User: The target is an RHS-family protein from Bacillales.

Target sequence: MPKSLIDTKPKNSPAPDKWVKKGGTITIKEDGVWEYTNKKGQTVRYIDGYPDFSPYAHPKVQPVHIEFGHPINRPQDYKLANIKAGLSENSEPPVPSLNRPPSGYVWHHYQDGKTMVLVDKKVHAEFTHSGGISKTKELMRGE

Starting minibinder: MTDKQLNESYRVYQAEAQRLKKQGASFDDMVKAAVKIHRQFGFTNAEILEVMHYYLDEANDVLNQ

Reply: All structures and binding changes here come from a model's predictions of each variant's interface, and none is measured.

User: What does F27E, in the binder's second helix, do?

Reply: The variant is predicted to bind more tightly and becomes the baseline. Phe27 rests against the target's His129 and Gly132. In a shifted pose, Glu27 hydrogen-bonds to the target's Ser130 and the backbone of Gly131, which suggests that this stretch suits a polar side chain better than a nonpolar ring.

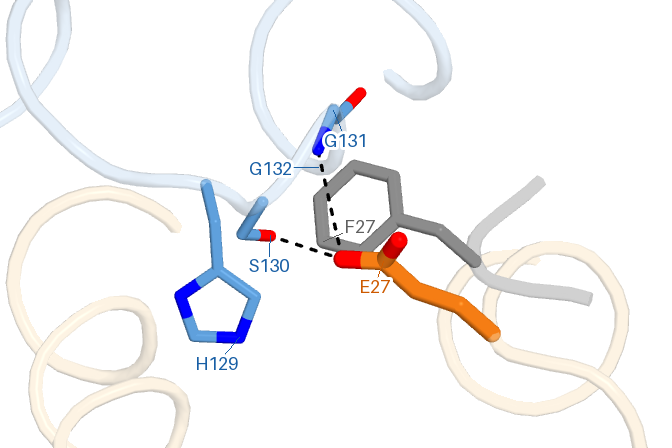
F27E beside the target's His129, Ser130, Gly131 and Gly132, with the old side chain gray, the new one orange and target residues blue. Dashes in these pictures mark polar contacts in a single prediction; the description keeps to bonds found in a majority of the models.

User: What about E50R, M52R and N60T, in the third helix?

Reply: The modelled interaction gets weaker, so the baseline stays. Glu50 forms a salt bridge with the target's Lys121, and Met52 touches its Thr136. After the swaps, Arg50 sits near the target's Arg100 and Arg52 near its Lys121, while position 60 makes little contact either way. Repulsion between positive charges is a likely cause, though neither arginine is tested alone.

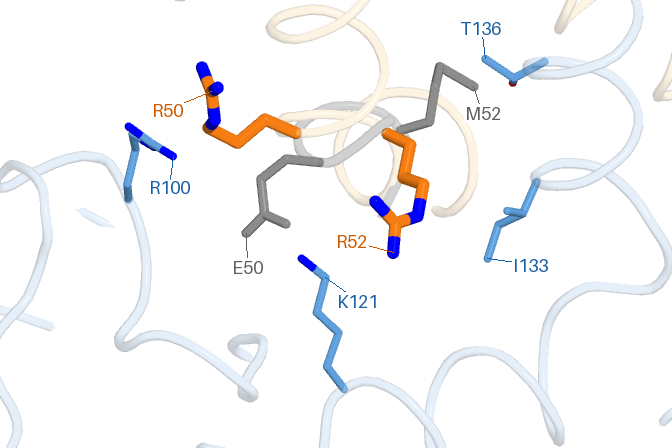
M52R and E50R with the target's Arg100, Lys121, Ile133 and Thr136.

User: And D3E, in the first helix?

Reply: Predicted binding is about the same, so the baseline keeps Asp3. The longer glutamate reaches the target's Lys79 for a salt bridge but gives up hydrogen bonds to its Ser97 and Leu98 backbone. The gain and loss may cancel.

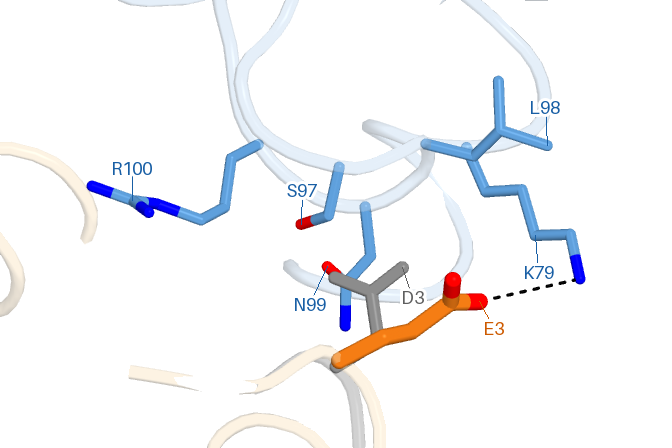
D3E near the target's Lys79, Ser97, Leu98 and Asn99.

User: How does E50D fare?

Reply: It leaves predicted binding essentially unchanged and is not kept. Asp50 pairs with both Arg100 and Lys121 on the target, where Glu50 pairs only with Lys121. Losses elsewhere, including the salt bridge from binder Asp28 to target Lys135, may offset that.

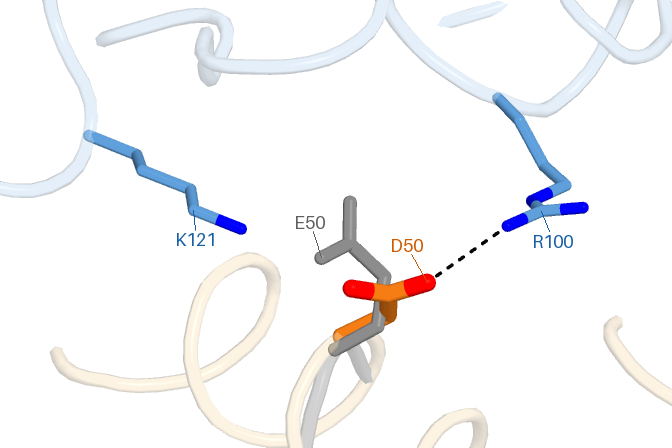
E50D with the target's Arg100 and Lys121.

User: What if D3E and E50D come together with R11L?

Reply: This is a better predicted binder, and all three swaps enter the baseline. The pose shifts, and Asp50 bridges the target's Arg100 and Lys121 while adding a backbone hydrogen bond to the latter. Glu3 lies along the target loop from Ser97 to Asn99, much as Asp3 does. Arg11 has no stable contact and Leu11 only grazes the target's Asn73, so it is unclear whether the leucine or the combination is responsible.

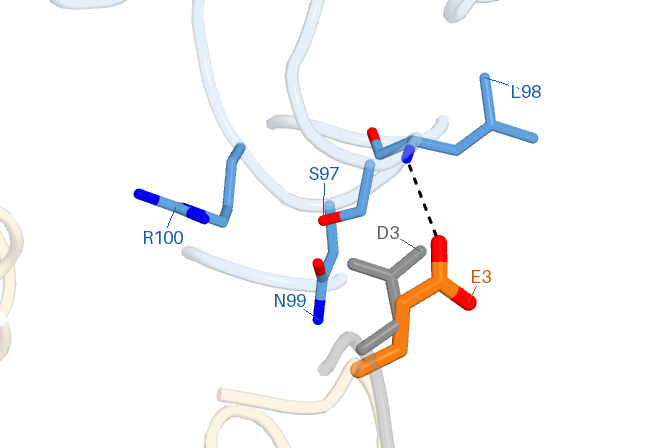
D3E along the target's Ser97, Leu98, Asn99 and Arg100.

User: What happens with D61E, near the end of the third helix?

Reply: The design is predicted to bind more weakly, and Asp61 stays. Asp61 forms a salt bridge with the target's Arg74, whereas Glu61 finds no lasting partner. The charge is the same, so the extra length seems to misplace the carboxylate in this setting.

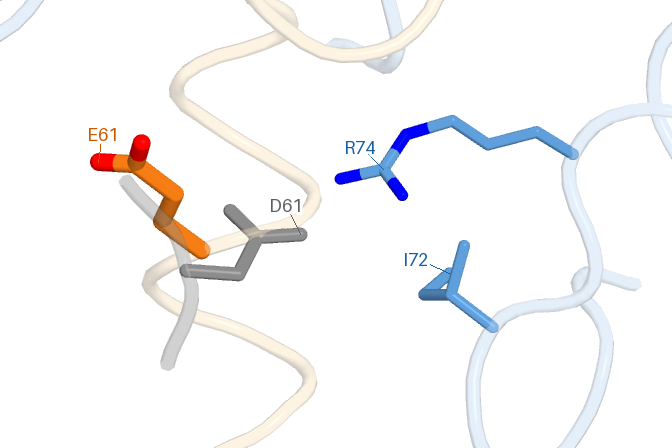
D61E near the target's Ile72 and Arg74.

User: How does a round with Y10W, V31N and M52P turn out?

Reply: The modelled interaction gets much weaker, and none is kept. Trp10 still covers the target's Asn73 to Pro75 but lacks the hydrogen bonds Tyr10 makes to its Ile72 backbone and Arg74. Asn31 largely loses valine's packing against target Lys135 and Thr136, and Pro52 touches target Tyr78 in place of Ile133 and Thr136. Proline also tends to disrupt a helix, but the three effects cannot be separated.

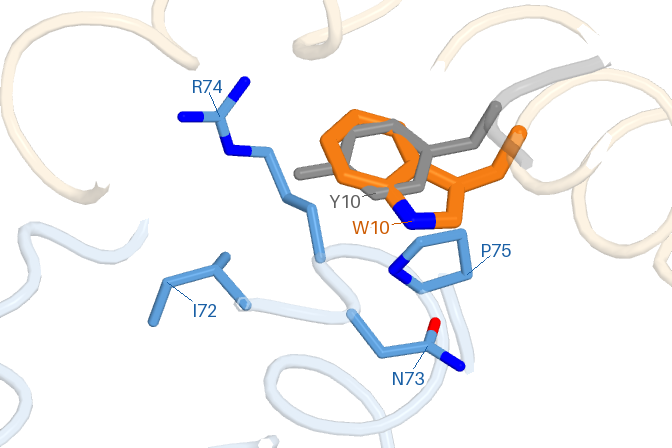
Y10W against the target's Ile72, Asn73, Arg74 and Pro75.

User: What do K32I, N60T and D61Q do?

Reply: They give a poorer predicted binder, so the baseline holds. Ile32 keeps the contact with target Leu139 and adds Lys135. Thr60 trades a hydrogen bond to the target's Thr128 backbone for contact with its His129, and neutral Gln61 loses the salt bridge to its Arg74. The lost polar links may outweigh the added packing.

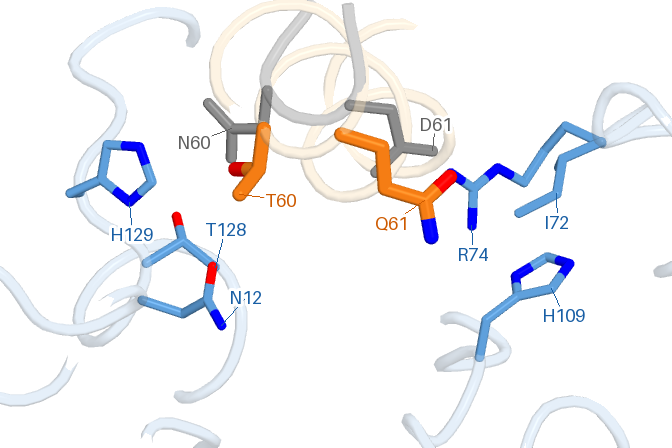
D61Q and N60T with the target's Arg74, Thr128 and His129.

User: And Y10F, N60S and D61E?

Reply: Predicted binding weakens, and the swaps are dropped. Phe10 keeps the ring packing but not tyrosine's hydrogen bonds, Ser60 lets go of the target's Thr128, and Glu61 loses its Arg74. D61E alone already weakens the prediction on this baseline, so the other two are not necessarily harmful.

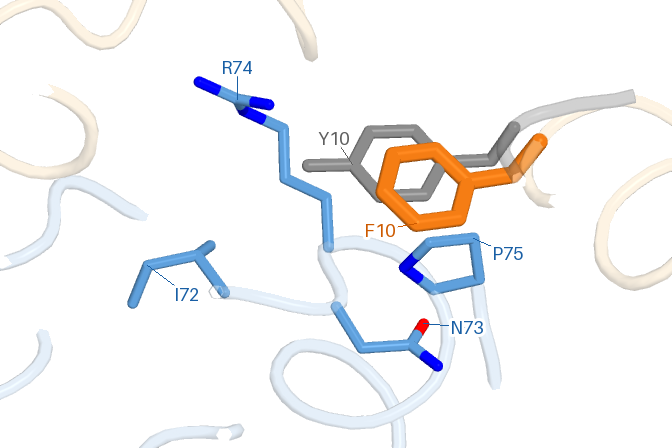
Y10F beside the target's Ile72, Asn73, Arg74 and Pro75.

User: What comes of E3H, Y10V and K32R?

Reply: This variant is predicted to bind far more weakly and is set aside. His3 holds on to the target's Asn99 but loses its Ser97 and Leu98. The small Val10 reaches only target Pro75, a fraction of the surface that tyrosine covers. Arg32 still touches target Leu139 but brings its positive charge close to Lys135. Any of these could contribute.

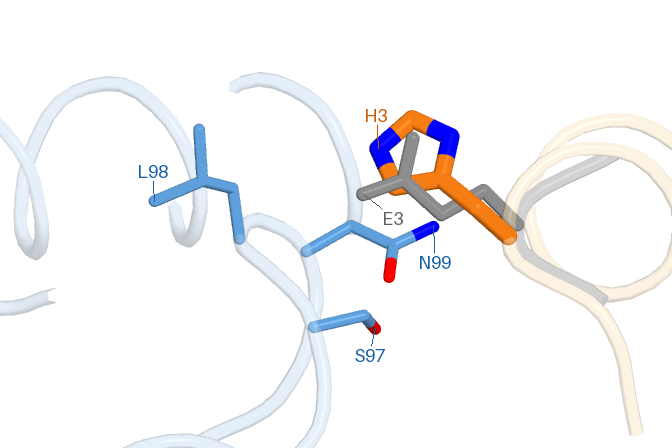
E3H next to the target's Ser97, Leu98 and Asn99.

User: What about M1F, at the binder's N-terminus?

Reply: It makes a much poorer predicted binder, so Met1 remains. Both side chains lie against the target's Arg100. Nearby, binder Glu3 exchanges target Ser97 and Leu98 for Lys79, but the contacts do not explain so large a drop.

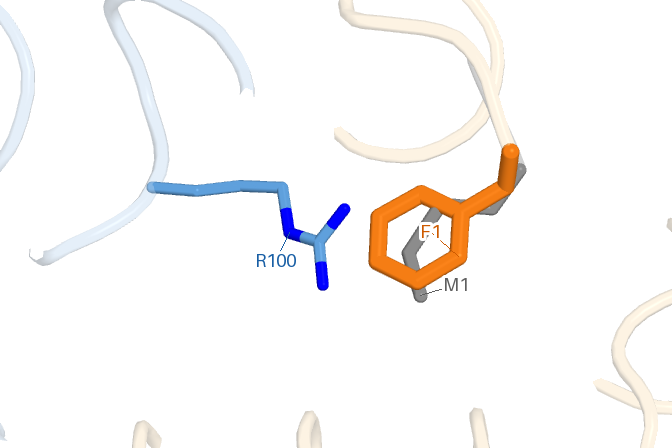
M1F beside the target's Arg100.

User: How do K32M, N45I and L56S fare together?

Reply: The modelled interaction weakens, leaving the baseline as it is. Met32 and Ile45 touch the same target residues as before, Leu139 and Met140 respectively. The clearest change is at position 56, where leucine's packing against target His129, Gly132 and Ile133 gives way to a serine hydrogen bond with His124. That bond may not repay the lost nonpolar contact.

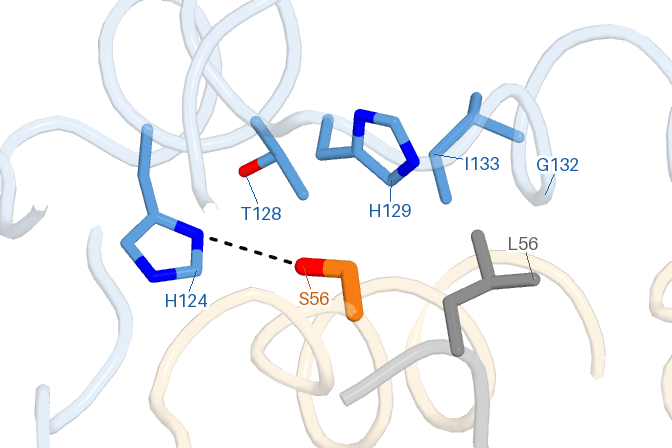
L56S among the target's His124, His129, Gly132 and Ile133.

User: What is the result of V31M, H38Q and D61E?

Reply: The design is predicted to bind more tightly, and it becomes the baseline with all three swaps. Val31 touches the target's Lys135 and Thr136, while the longer Met31 lies against its Gly132 and Lys135. Position 38 has no stable target contact before or after, and Glu61 gives up the salt bridge to target Arg74. Elsewhere, binder Val35 gains contact with target Leu139, and binder Arg39 with target Met140. Since D61E alone is unfavorable on the previous baseline, the gain plausibly comes from one or both of the other swaps seating the second helix better.

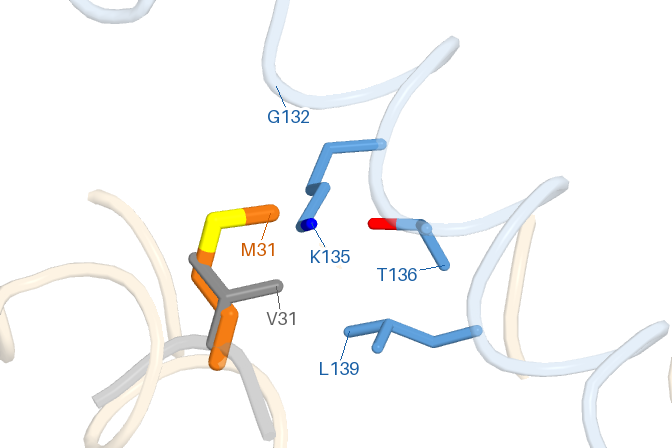
V31M with the target's Gly132, Lys135, Thr136 and Leu139.

User: And a round with E3V, R39H and D57M?

Reply: Predicted binding is far weaker, and nothing carries forward. Val3 loses the hydrogen bonds to the target's Leu98 and Asn99. His39 loses both arginine's salt bridge to target Glu143 and its hydrogen bond to the Met140 backbone. Met57 still touches target Arg74 but lacks aspartate's hydrogen bond to His129. Polar links vanish at three separate sites, so no single swap can be blamed.

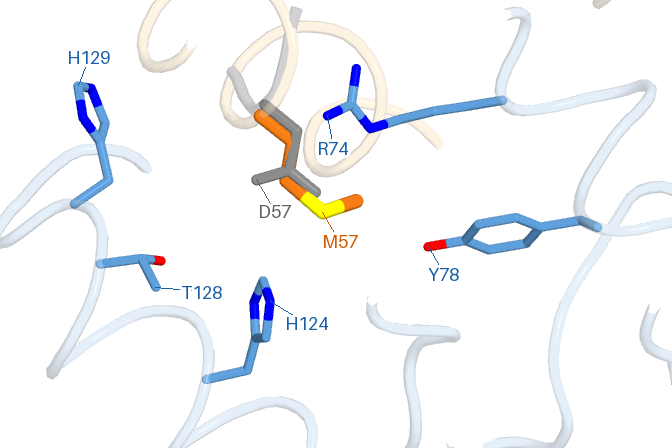
D57M near the target's Arg74, His124 and His129.

User: What does Y10F do by itself?

Reply: The modelled interaction is about as strong as before, and the baseline keeps Tyr10. Phe10 loses the hydrogen bonds to the target's Ile72 backbone and Arg74 but still covers its Asn73, Arg74 and Pro75. This suggests that the ring matters more than the hydroxyl.

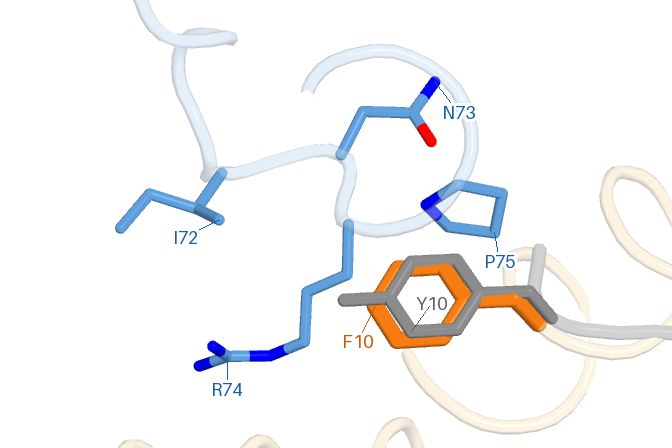
Y10F against the target stretch from Ile72 to Pro75.

User: And Y54L, in the third helix?

Reply: There is little change in predicted binding, so Tyr54 stays. Tyrosine touches the target's Arg74, Pro75, Tyr78 and Pro101 and hydrogen-bonds to its Asn99 backbone, while leucine keeps only Tyr78. The contacts do not explain why that costs so little.

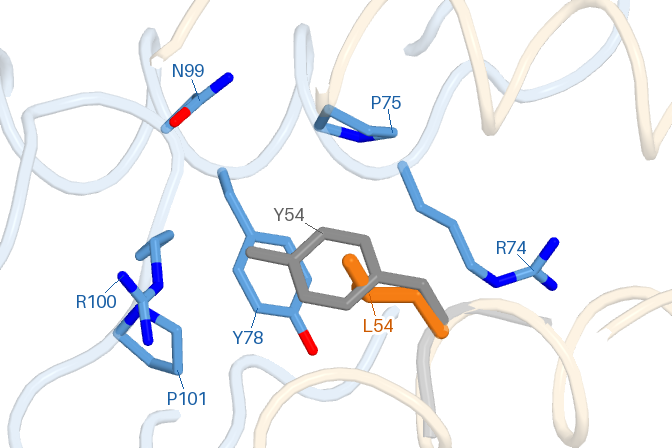
Y54L with the target's Arg74, Pro75, Tyr78, Asn99 and Pro101.

User: What happens with E3Y, L56H and E61Y?

Reply: The result is a far poorer predicted binder, and it is discarded. In the baseline, Glu3 holds the target loop from Ser97 to Asn99, Leu56 rests on target His129 and Gly132, and Glu61 only skims the surface. The variant cannot be placed reliably, so its contacts are unknown. The new rings may fit poorly, but that is conjecture.

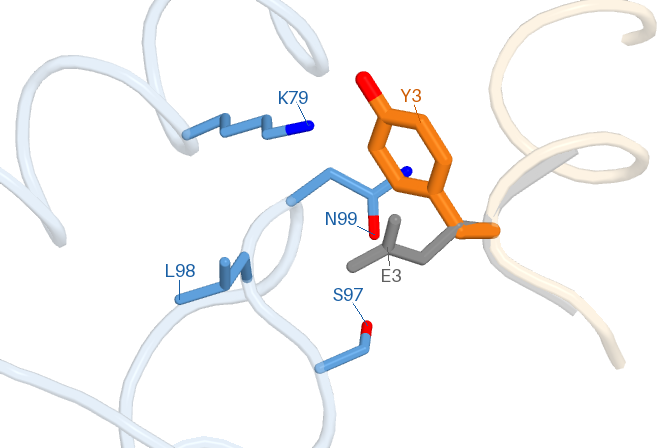
E3Y, with the variant overlaid on the baseline's pose, near the target's Lys79, Ser97, Leu98 and Asn99.

User: How does V35Y, in the second helix, turn out?

Reply: It is predicted to bind more weakly, so Val35 is retained. Valine touches the target's Leu139, and tyrosine adds its Met140 and a hydrogen bond to Glu143. However, binder Arg39 loses its hold on target Met140, so the larger ring may gain its contacts at a neighbor's expense.

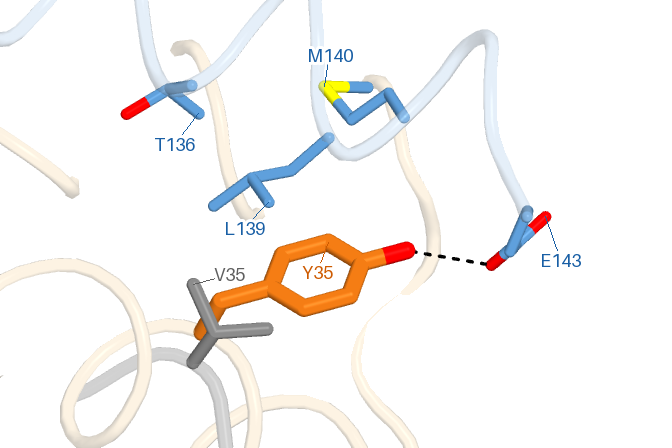
V35Y beside the target's Leu139, Met140 and Glu143.

User: What about D28E, R39Q and L56F?

Reply: The modelled interaction gets much weaker, and the baseline stands. Before the swaps, Asp28 pairs with target Lys135, Arg39 pairs with target Glu143, and Leu56 sits on target His129 and Gly132. No dependable pose emerges for the variant. Glutamine cannot form arginine's salt bridge and phenylalanine may crowd its site, but the cause remains uncertain.

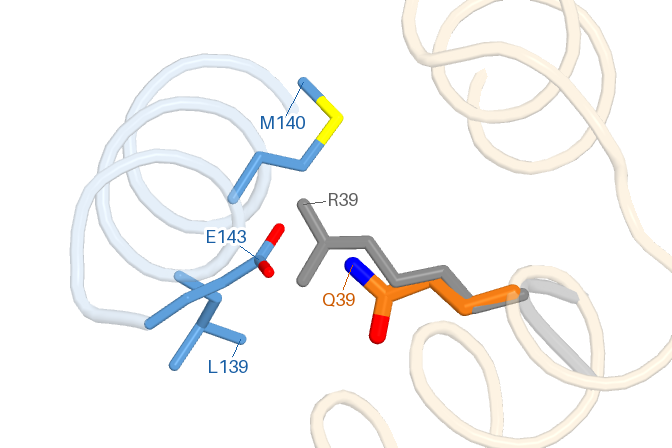
R39Q, with the variant overlaid on the baseline's pose, near the target's Leu139, Met140 and Glu143.

User: Which design is best overall?

Reply: The one carrying D3E, R11L, F27E, V31M, H38Q, E50D and D61E. It is predicted to bind far more tightly than the start, and its interface is modelled with confidence.

Final sequence: MTEKQLNESYLVYQAEAQRLKKQGASEDDMMKAAVKIQRQFGFTNAEILDVMHYYLDEANEVLNQ

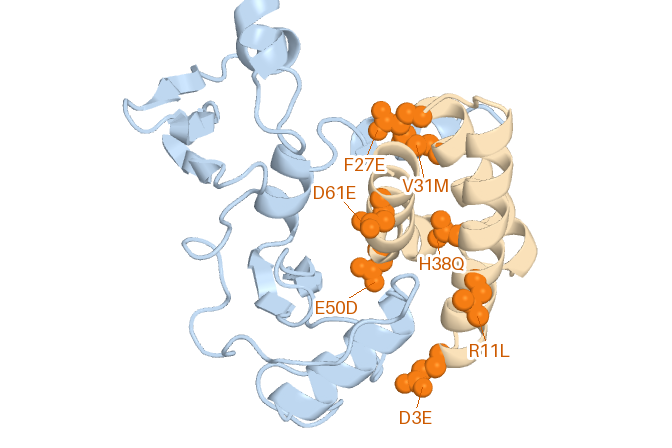
The whole final complex, with the target pale blue, the binder pale orange and the side chains that differ from the start as orange spheres.

User: What does this target want from a binder?

Reply: The predictions favor acidic side chains facing the target's basic ones: binder Asp50 at target Arg100 and Lys121, binder Asp57 and Glu58 around target Arg74, and binder Asp28 at target Lys135. Binder Arg39 supplies the reverse pairing with target Glu143. Glutamate is also favored over phenylalanine at position 27, although its hydrogen bonds do not persist in the final model.

For packing, the predictions favor a tyrosine or phenylalanine ring at position 10 over the target's Asn73 to Pro75, leucine at 56 against its His129 and Gly132, and a compact valine at 35 against its Leu139. Binder Met31, Ile48, Leu49 and Met52 cover more of the target between Gly132 and Met140. Position 3 takes either acid, and position 54 tolerates leucine.

They disfavor phenylalanine at 1 and tyrosine at 35, each tested alone. With less certainty, because the swaps come in groups, they also argue against arginine at 50 or 52, proline in the third helix, a small side chain at 10, and replacing binder Arg39 or Leu56.